Scientist: What surface does this antibody Fv cover on its target, an HTH LytTR-type domain-containing protein from Cytophagales?

The target is: MIKINYPQSNEILFLRGDINYTEFHLVDGKKVVSSFTLLRHQEKLGGFIRVSKNHLVNPEYVEEMELFGVYASLKMANGNLLKISRRRINYVKNSISIIK

The starting binder is: VH: EVQLVESGAEVKKPGSSVKVSCKASGGNFSTMRFSWVRQAPGQGLEWMGRILVRPDTTRYAQKFQGRVTITADESTSTAYMELSSLRSEDTAVYYCARQKKVNLKAYLAYWGQGTTVTVSS VL: QSALTQPASVSGSLGQSVTISCTGTSSDGGGLDFVSWYQQHPGKAPNLMIYDTTRASGVSNRFSGSKSGNTASLTISGLQAEDEADYYCSSYLSPGRIVFGGGTKLTVL

Predicted starting complex, target first:
């Protein structure tokens, strides 16, 4: 098992997954690569929100949820715009508690 | 316990710049968010802008866009606000405040003591 | 130019209750959103009293916040002399901004 220096939760903006690996996108602009799947990391990172099959976000660094008709995106603190899969929009909306 | 200590009072001439410092203690500076708020004599509070220390991003009130620059220095745990092209109406007390977040929203939980900036000829 | 309207002053007698209102406008693309309340005594920095409807740590339960439609209210019950101060509301303004009301001077009679 490859041992990586696992980032602390407050250092992580979001994770981007592929079939075979996961990228940690950190607040300082660096990336860390893991050979584990996004799902595996989701189980370890309590409170992070799965917004699509490819993205797991840290809600502490979500700045805004933008709505475009039936589509939505999250604007992250570093300016990145991460698309929310259509079927997850209500789940994400409830998870970040932006209603009312 | 979070404490915010601001730099001392300043007297400035019109057309110059001022840079106010805000030293933070009692927490992990890299995860902090800071707002700057000013208050002219006898007037209300006016939000100027904020910074996330990481990932080092800013947002400014439209009124101050182009004149204000907010920065942070992790090595000294200090946030800064610089206001350029000063005018007499910029005479005010300048507060730094620790911004906290709930449900994508923000509020100002802890305040510095304020820095008086006087702009006069 | 403030998006939030507060009365300039309110007054109340010792032991009574007062309510300070904060009303948003819809003309700038938004109304009230996540209102906070700050107390400021003369010569002092503002102090957080309420965020949304939650009292800040150490704030007396005599202070309460509420919101109905486009108006938020700060209610101070059992009015005491030390409650005499200026009170400011603030609202979140998307994206990523905060706006303050003009402030209300509370006089305790």
């Amino acid at each position: 098992m490859i041992k990586i220096n696992y980032p602390q939760s407050n250092e992580i903006l979001f994770l981007r997954g592929d079939i075979n690996y996961t990228e940690f996108h950190l607040v300082d602009g660096k990336k860390v690569v893991s050979s584990f799947t996004l799902l595996r990391h989701q189980e370890k990172l309590g409170g992070f929100i799965r917004v699509s099959k490819n993205h797991l976000v840290n809600p502490e660094y979500v700045e805004e949820m933008e709505l475009f008709g039936v589509y939505a995106s999250l604007k992250m603190a570093n300016g990145n715009l991460l698309k929310i899969s259509r079927r997850r929009i209500n789940y994400v909306k409830n998870s970040i508690s932006i209603i009312k | 316990e979070v404490q915010l200590v601001e730099s001392g009072a300043e007297v400035k001439k019109p057309g110059s710049s001022v840079k106010v410092s805000c030293k933070a203690s009692g927490g992990n500076f890299s995860t902090m968010r800071f707002s700057w708020v000013r208050q002219a004599p006898g007037q209300g509070l006016e939000w100027m802008g904020r910074i996330l220390v990481r990932p080092d991003t800013t947002r400014y009130a439209q009124k101050f866009q182009g004149r204000v620059t907010i920065t942070a220095d992790e090595s000294t745990s200090t946030a800064y606000m610089e206001l350029s092209s000063l005018r007499s109406e910029d005479t005010a007390v300048y507060y730094c405040a620790r911004q906290k977040k709930v449900n994508l929203k923000a509020y100002l939980a802890y305040w510095g003591q304020g820095t008086t900036v006087t702009v006069s000829s | 130019q403030s998006a939030l309207t507060q009365p300039a002053s309110v007054s109340g007698s010792l032991g009574q209750s007062v309510t300070i209102s904060c009303t948003g406008t819809s003309s700038d693309g938004g109304g009230l959103d996540f209102v906070s309340w700050y107390q400021q005594h003369p010569g002092k920095a503002p102090n957080l009293m309420i965020y949304d409807t939650t009292r800040a740590s150490g704030v007396s339960n005599r202070f309460s916040g509420s919101k109905s439609g486009n108006t938020a209210s700060l209610t101070i019950s059992g009015l005491q002399a030390e409650d005499e101060a200026d009170y400011y509301c603030s609202s979140y303004l998307s994206p990523g901004r905060i706006v303050f009301g003009g402030g209300t001077k509370l006089t305790v009679l």

Colleague: Numbering each chain sequentially, it covers a strand bearing target Glu63 and Glu64, plus nearby loops with exposed backbone and hydrophobic side chains. All structures and binding outcomes here are predicted, not measured. The starting design is our first baseline.

Scientist: Suppose the first trial changes heavy Arg50 to Pro and heavy Leu52 to Thr. Would binding suffer?

Colleague: Yes, it is predicted to be far poorer. In the baseline, Arg50 forms a salt bridge with target Glu63, while Leu52 grazes target Glu63 and Ala77. The variant has no reliable placement. Proline may distort the heavy-chain backbone, but either edit could be responsible.

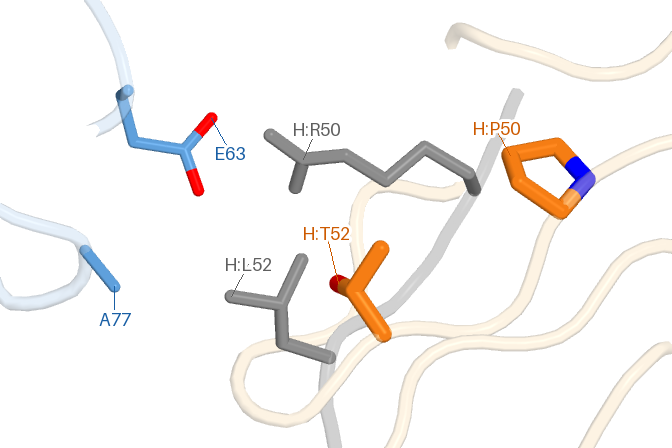
Heavy Arg50 to Pro and Leu52 to Thr, with old side chains gray, new ones orange, and target Glu63 and Ala77 blue. The close-ups each come from a single predicted structure, whose polar contacts are dashed; the description keeps to bonds found in a majority of the models.

Scientist: Would heavy Lys101 to Asn with heavy Asn103 to Gln be preferred over the baseline?

Colleague: No, the baseline is predicted to bind far better. Lys101 hydrogen-bonds to the backbone of target Pro59, Glu60 and Val62, and Asn103 rests against target Ser97. The new pose is uncertain, but asparagine is probably too short to replace that lysine.

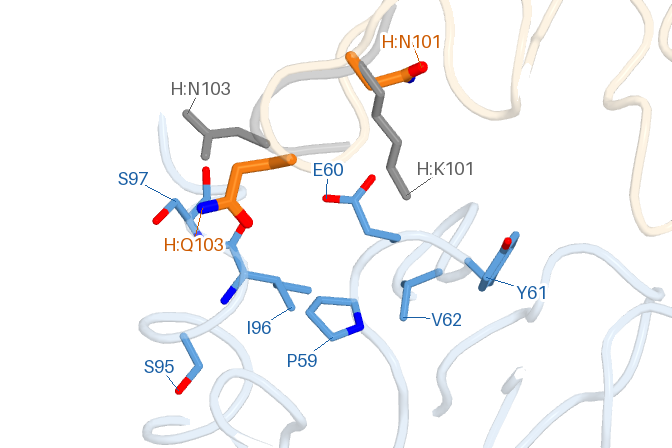
Heavy Lys101 to Asn and Asn103 to Gln, overlaid on the baseline pose near target Pro59, Glu60, Val62 and Ser97.

Scientist: Is heavy Arg33 to Phe with heavy Leu104 to Ile likely to make the binder stickier?

Colleague: No, it is expected to be less sticky. Arg33 bonds to target Glu60's backbone and pairs with target Glu63, neither of which a phenyl ring can do. Leu104 lies against target Val62 and Ile96, where isoleucine's branching might fit differently. The variant's contacts are unresolved.

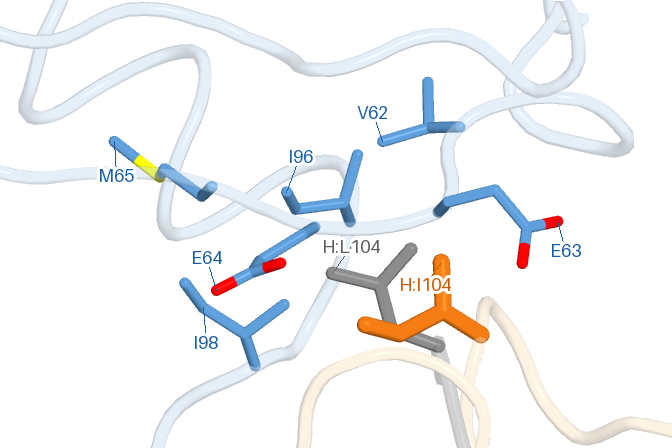
Heavy Leu104 to Ile, overlaid on the baseline pose near target Val62 and Ile96.

Scientist: Suppose we have heavy Pro55 to Leu and heavy Lys101 to Tyr. Is that a poorer binder?

Colleague: Yes, a far poorer one by prediction, with no dependable pose. Pro55 nestles against target Val27, Ala77 and Asn78. Leucine may crowd that spot, while tyrosine lacks the charged tip that Lys101 offers the target backbone.

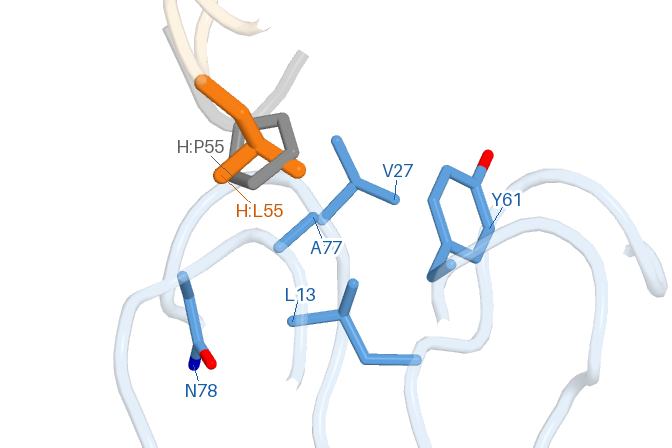
Heavy Pro55 to Leu beside target Val27, Ala77 and Asn78.

Scientist: Would heavy Lys101 to Met with light Pro95 to Tyr be favored?

Colleague: No, modelled binding is far better for the baseline, and the variant's position is unclear. Methionine approximates lysine's length but cannot donate its hydrogen bonds, suggesting that shape is insufficient. However, light Pro95 only brushes target Glu64, and a bulky tyrosine there could also interfere.

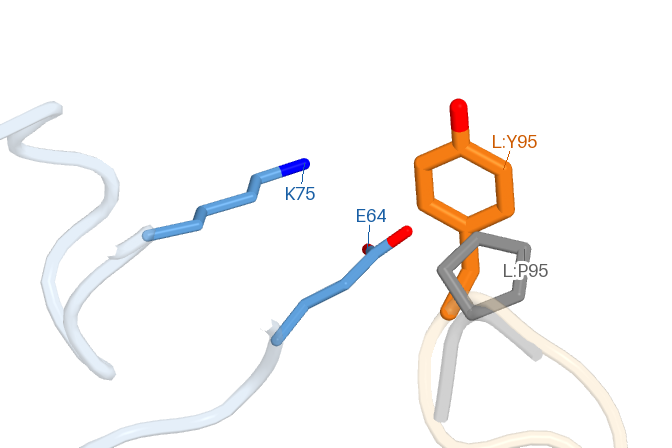
Light Pro95 to Tyr, overlaid on the baseline pose near target Glu64 and Lys75.

Scientist: Are heavy Leu52 to Ser and light Ser94 to Tyr likely to tighten binding?

Colleague: No, predicted binding is far weaker. Light Ser94 hydrogen-bonds to target Glu64, and tyrosine may overshoot it. Shrinking heavy Leu52 could remove support near target Ala77. Without a trustworthy pose, both remain guesses.

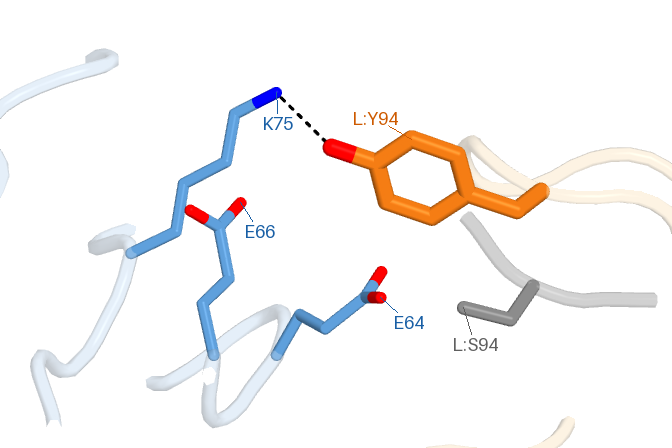
Light Ser94 to Tyr beside target Glu64, Glu66 and Lys75.

Scientist: Suppose a trial makes heavy Arg50 to Asn and heavy Asn103 to Leu. Would binding be poorer?

Colleague: No, it is predicted to be about as good, so the baseline stays. Heavy position 50 loses its salt bridge to target Glu63, but heavy Arg59 takes one up and is no longer close to the like-charged target Lys75, which may compensate. Heavy Leu103 touches target Ile96, where asparagine meets Ser97.

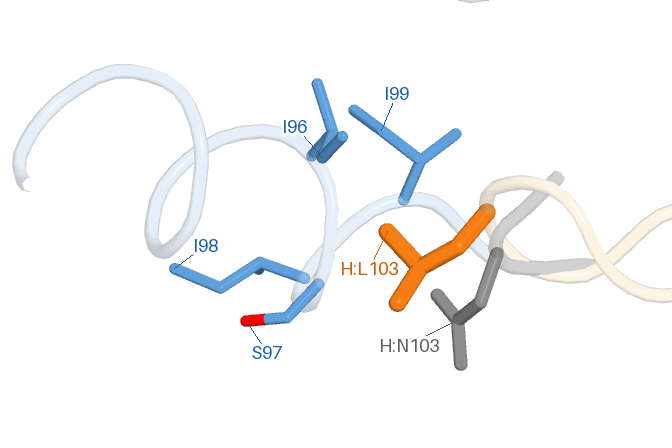
Heavy Asn103 to Leu beside target Ile96 and Ser97.

Scientist: Would heavy Arg33 to Glu with heavy Lys101 to Glu engage the target better?

Colleague: No, the baseline is expected to bind far better. No convincing complex emerges. Both edits reverse positive charges near target Glu60 and Glu63, so repulsion and lost backbone hydrogen bonds are plausible causes.

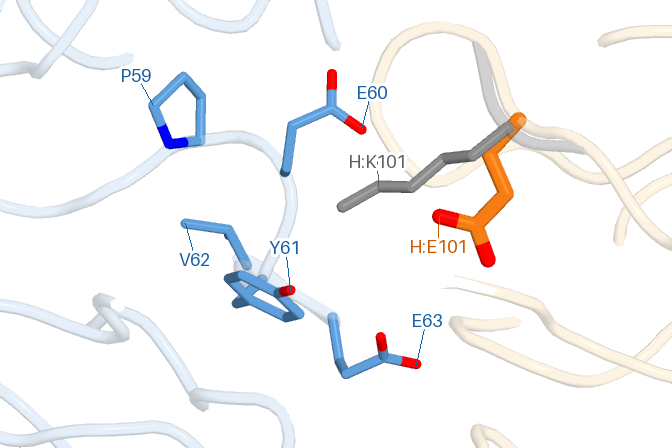
Heavy Lys101 to Glu, overlaid on the baseline pose near target Glu60, Val62 and Glu63.

Scientist: Is heavy Thr57 to Asn with light Ser94 to Asn likely to be stickier?

Colleague: No, less sticky by prediction, and its placement is doubtful. Heavy Thr57 hydrogen-bonds to target Ala77's backbone, and light Ser94 to target Glu64. Asparagine is also polar, but its longer reach may not suit these bonds.

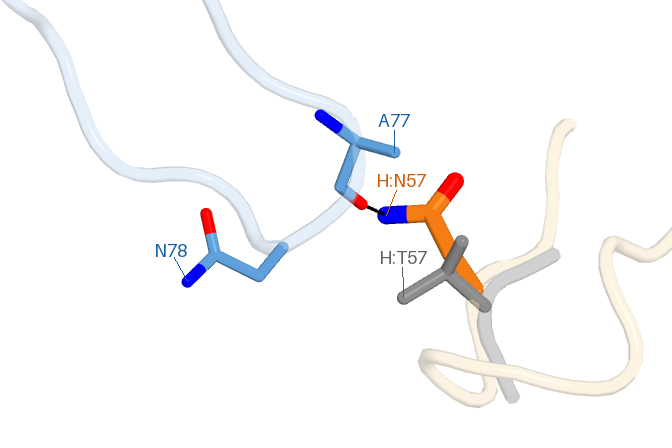
Heavy Thr57 to Asn beside target Ala77 and Asn78.

Scientist: Suppose the edits are heavy Arg33 to Lys and heavy Thr57 to Leu. Would binding weaken?

Colleague: Yes, the computed drop is large, with no settled pose. Lysine keeps the charge but lacks arginine's broad head, which may be needed to span target Glu60 and Glu63. Leucine also removes the hydroxyl near target Ala77, so the blame cannot be assigned.

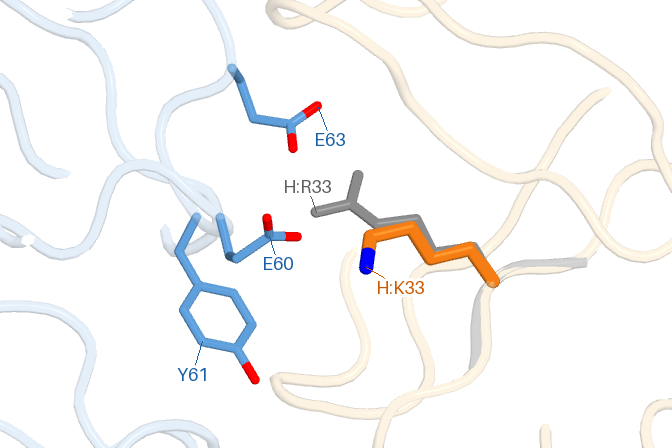
Heavy Arg33 to Lys, overlaid on the baseline pose near target Glu60, Tyr61 and Glu63.

Scientist: Would heavy Arg59 to Asp with light Pro95 to Gly be preferred?

Colleague: Yes, it is predicted to bind better, and both edits enter the baseline. Heavy Asp59 makes no lasting contact, but the positive charge beside target Lys75 is gone. Light Gly95 gains a backbone hydrogen bond to target Glu64, and heavy Lys101 a salt bridge to target Glu63. Meanwhile, light Ser94 loses its bond to target Glu64, and heavy Thr31 its contact with target Asn10. Reduced repulsion and a more flexible loop could each help.

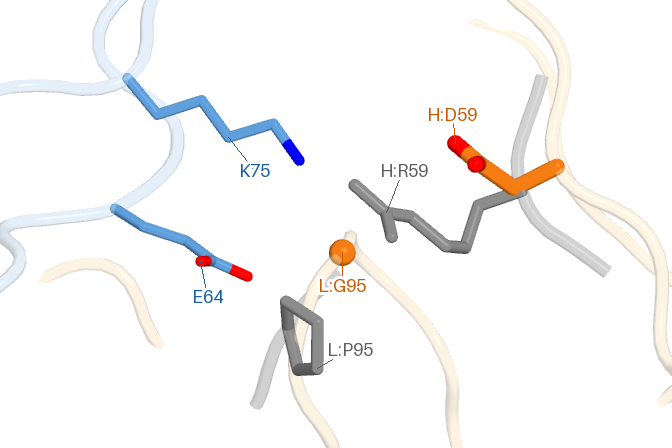
Heavy Arg59 to Asp and light Pro95 to Gly beside target Glu64 and Lys75.

Scientist: Are heavy Arg33 to Asn and light Tyr92 to Asn likely to make this baseline stickier?

Colleague: No, it is expected to be less sticky. Heavy Asn33 loses the links to target Glu60 and Glu63, and light Asn92 loses tyrosine's faint contact with target Glu63 and Glu64. Heavy Leu52 now leans on target Glu63, apparently too little compensation.

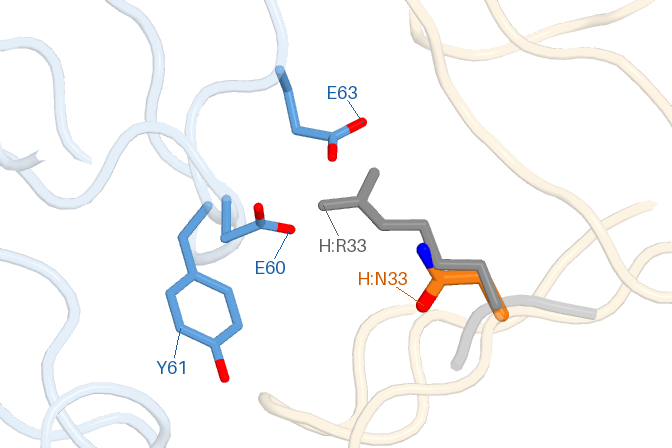
Heavy Arg33 to Asn beside target Glu60, Tyr61 and Glu63.

Scientist: Suppose we take heavy Lys101 to Trp and heavy Leu104 to Asn. Would that bind more poorly?

Colleague: Yes, far more poorly in the prediction, which cannot place it reliably. In this baseline, Lys101 bonds to target Val62's backbone and Glu63, while Leu104 lies along target Val62 through Met65 and Ile96. Tryptophan probably cannot reproduce those bonds, and asparagine offers less hydrophobic surface than leucine.

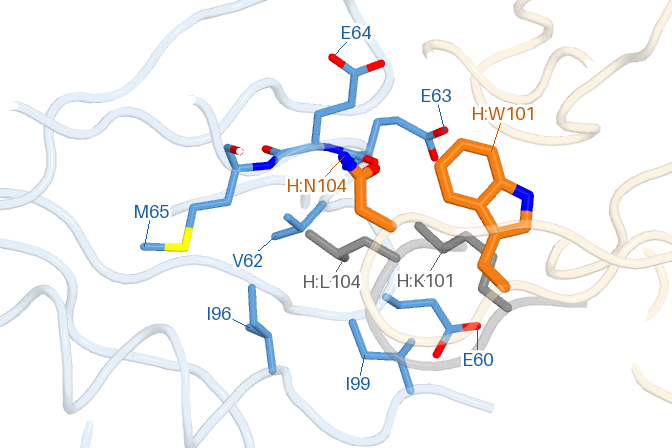
Heavy Lys101 to Trp and Leu104 to Asn, overlaid on the baseline pose near target Val62, Glu63 and Ile96.

Scientist: Would heavy Ser30 to Arg with heavy Asn103 to Gly be favored over the baseline?

Colleague: Yes, predicted binding is far better, and both edits carry forward. Neither new residue holds a steady contact, so Ser30's hydrogen bond to target Asn10 and Asn103's contact with target Ser97 disappear. Heavy Lys101 trades its salt bridge for a bond to target Pro59's backbone and contact with Glu60, and heavy Leu104 leaves target Met65. Glycine may let the loop settle, but the contacts do not explain so large a gain.

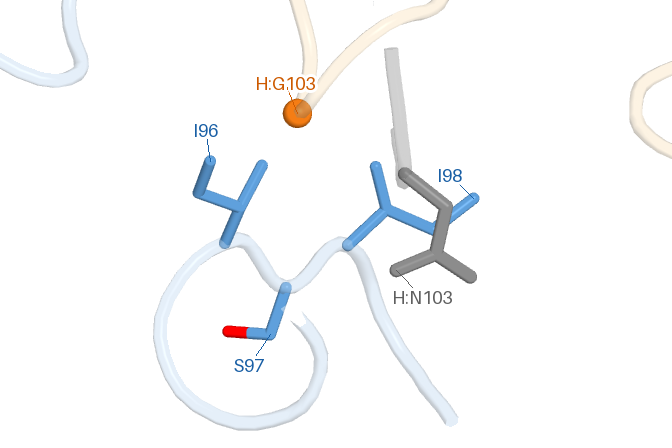
Heavy Asn103 to Gly beside target Ile96, Ser97 and Ile98.

Scientist: Is heavy Pro55 to Ser with heavy Thr57 to Ser likely to improve the grip?

Colleague: No, modelled binding is far weaker, and the pose is uncertain. Pro55 now sits among target Leu13, Val27, Tyr61, Ala77 and Asn78, a partly hydrophobic patch that serine probably fills poorly. Heavy Ser57 keeps a hydroxyl but loses the methyl that may orient it.

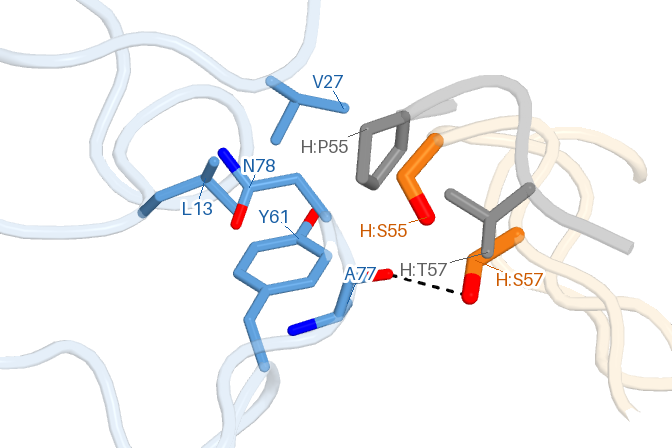
Heavy Pro55 to Ser and Thr57 to Ser beside target Leu13, Val27, Tyr61, Ala77 and Asn78.

Scientist: Suppose a trial has heavy Gly103 to Pro and light Phe34 to Ile. Would it be a poorer binder?

Colleague: Yes, far poorer by prediction. Heavy Pro103 gains contacts with target Pro59, Ile96 and Ile99, but heavy Lys101 loses its bond to target Pro59, and heavy Leu104 its contact with target Glu63. A stiffened loop may misplace them. Light position 34 has no stable contact either way, though it could act indirectly.

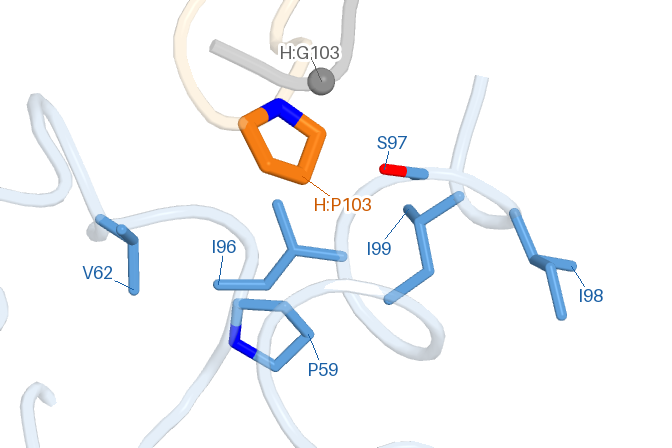
Heavy Gly103 to Pro beside target Pro59, Ile96 and Ile99.

Scientist: Which design is best overall?

Colleague: The one with heavy Ser30 to Arg, Arg59 to Asp and Asn103 to Gly, plus light Pro95 to Gly. It is predicted to bind far better than the start, with a confidently modelled interface.

Its sequence is: VH: EVQLVESGAEVKKPGSSVKVSCKASGGNFRTMRFSWVRQAPGQGLEWMGRILVRPDTTDYAQKFQGRVTITADESTSTAYMELSSLRSEDTAVYYCARQKKVGLKAYLAYWGQGTTVTVSS VL: QSALTQPASVSGSLGQSVTISCTGTSSDGGGLDFVSWYQQHPGKAPNLMIYDTTRASGVSNRFSGSKSGNTASLTISGLQAEDEADYYCSSYLSGGRIVFGGGTKLTVL

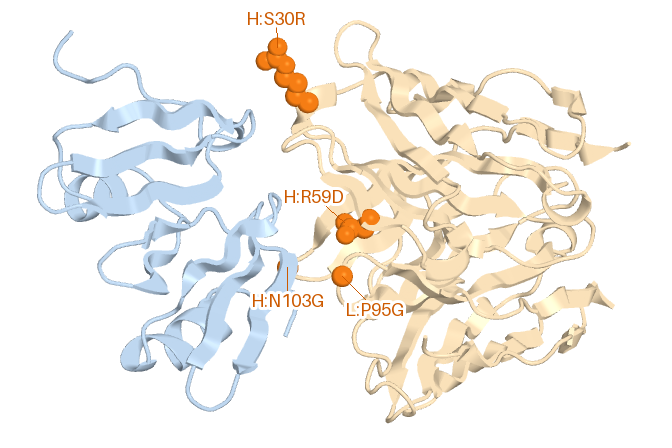
The final complex, with the target pale blue, the binder pale orange, and side chains that differ from the start as orange spheres.

Scientist: What does this target want from a binder?

Colleague: The predictions favor positive hydrogen-bond donors facing target Pro59 through Glu63, particularly heavy Arg33 and Lys101. Heavy Arg50 also pairs with target Glu63, but seems replaceable when another arginine steps in. They favor heavy Pro55 and Leu104 on the hydrophobic patches, heavy Thr57 at target Ala77's backbone, and flexible glycines at heavy 103 and light 95.

They argue against acidic or aromatic replacements at heavy 33 and 101, proline at heavy 50 or 103, and positive charge beside target Lys75. Because every trial pairs two edits, each single-position preference remains an inference.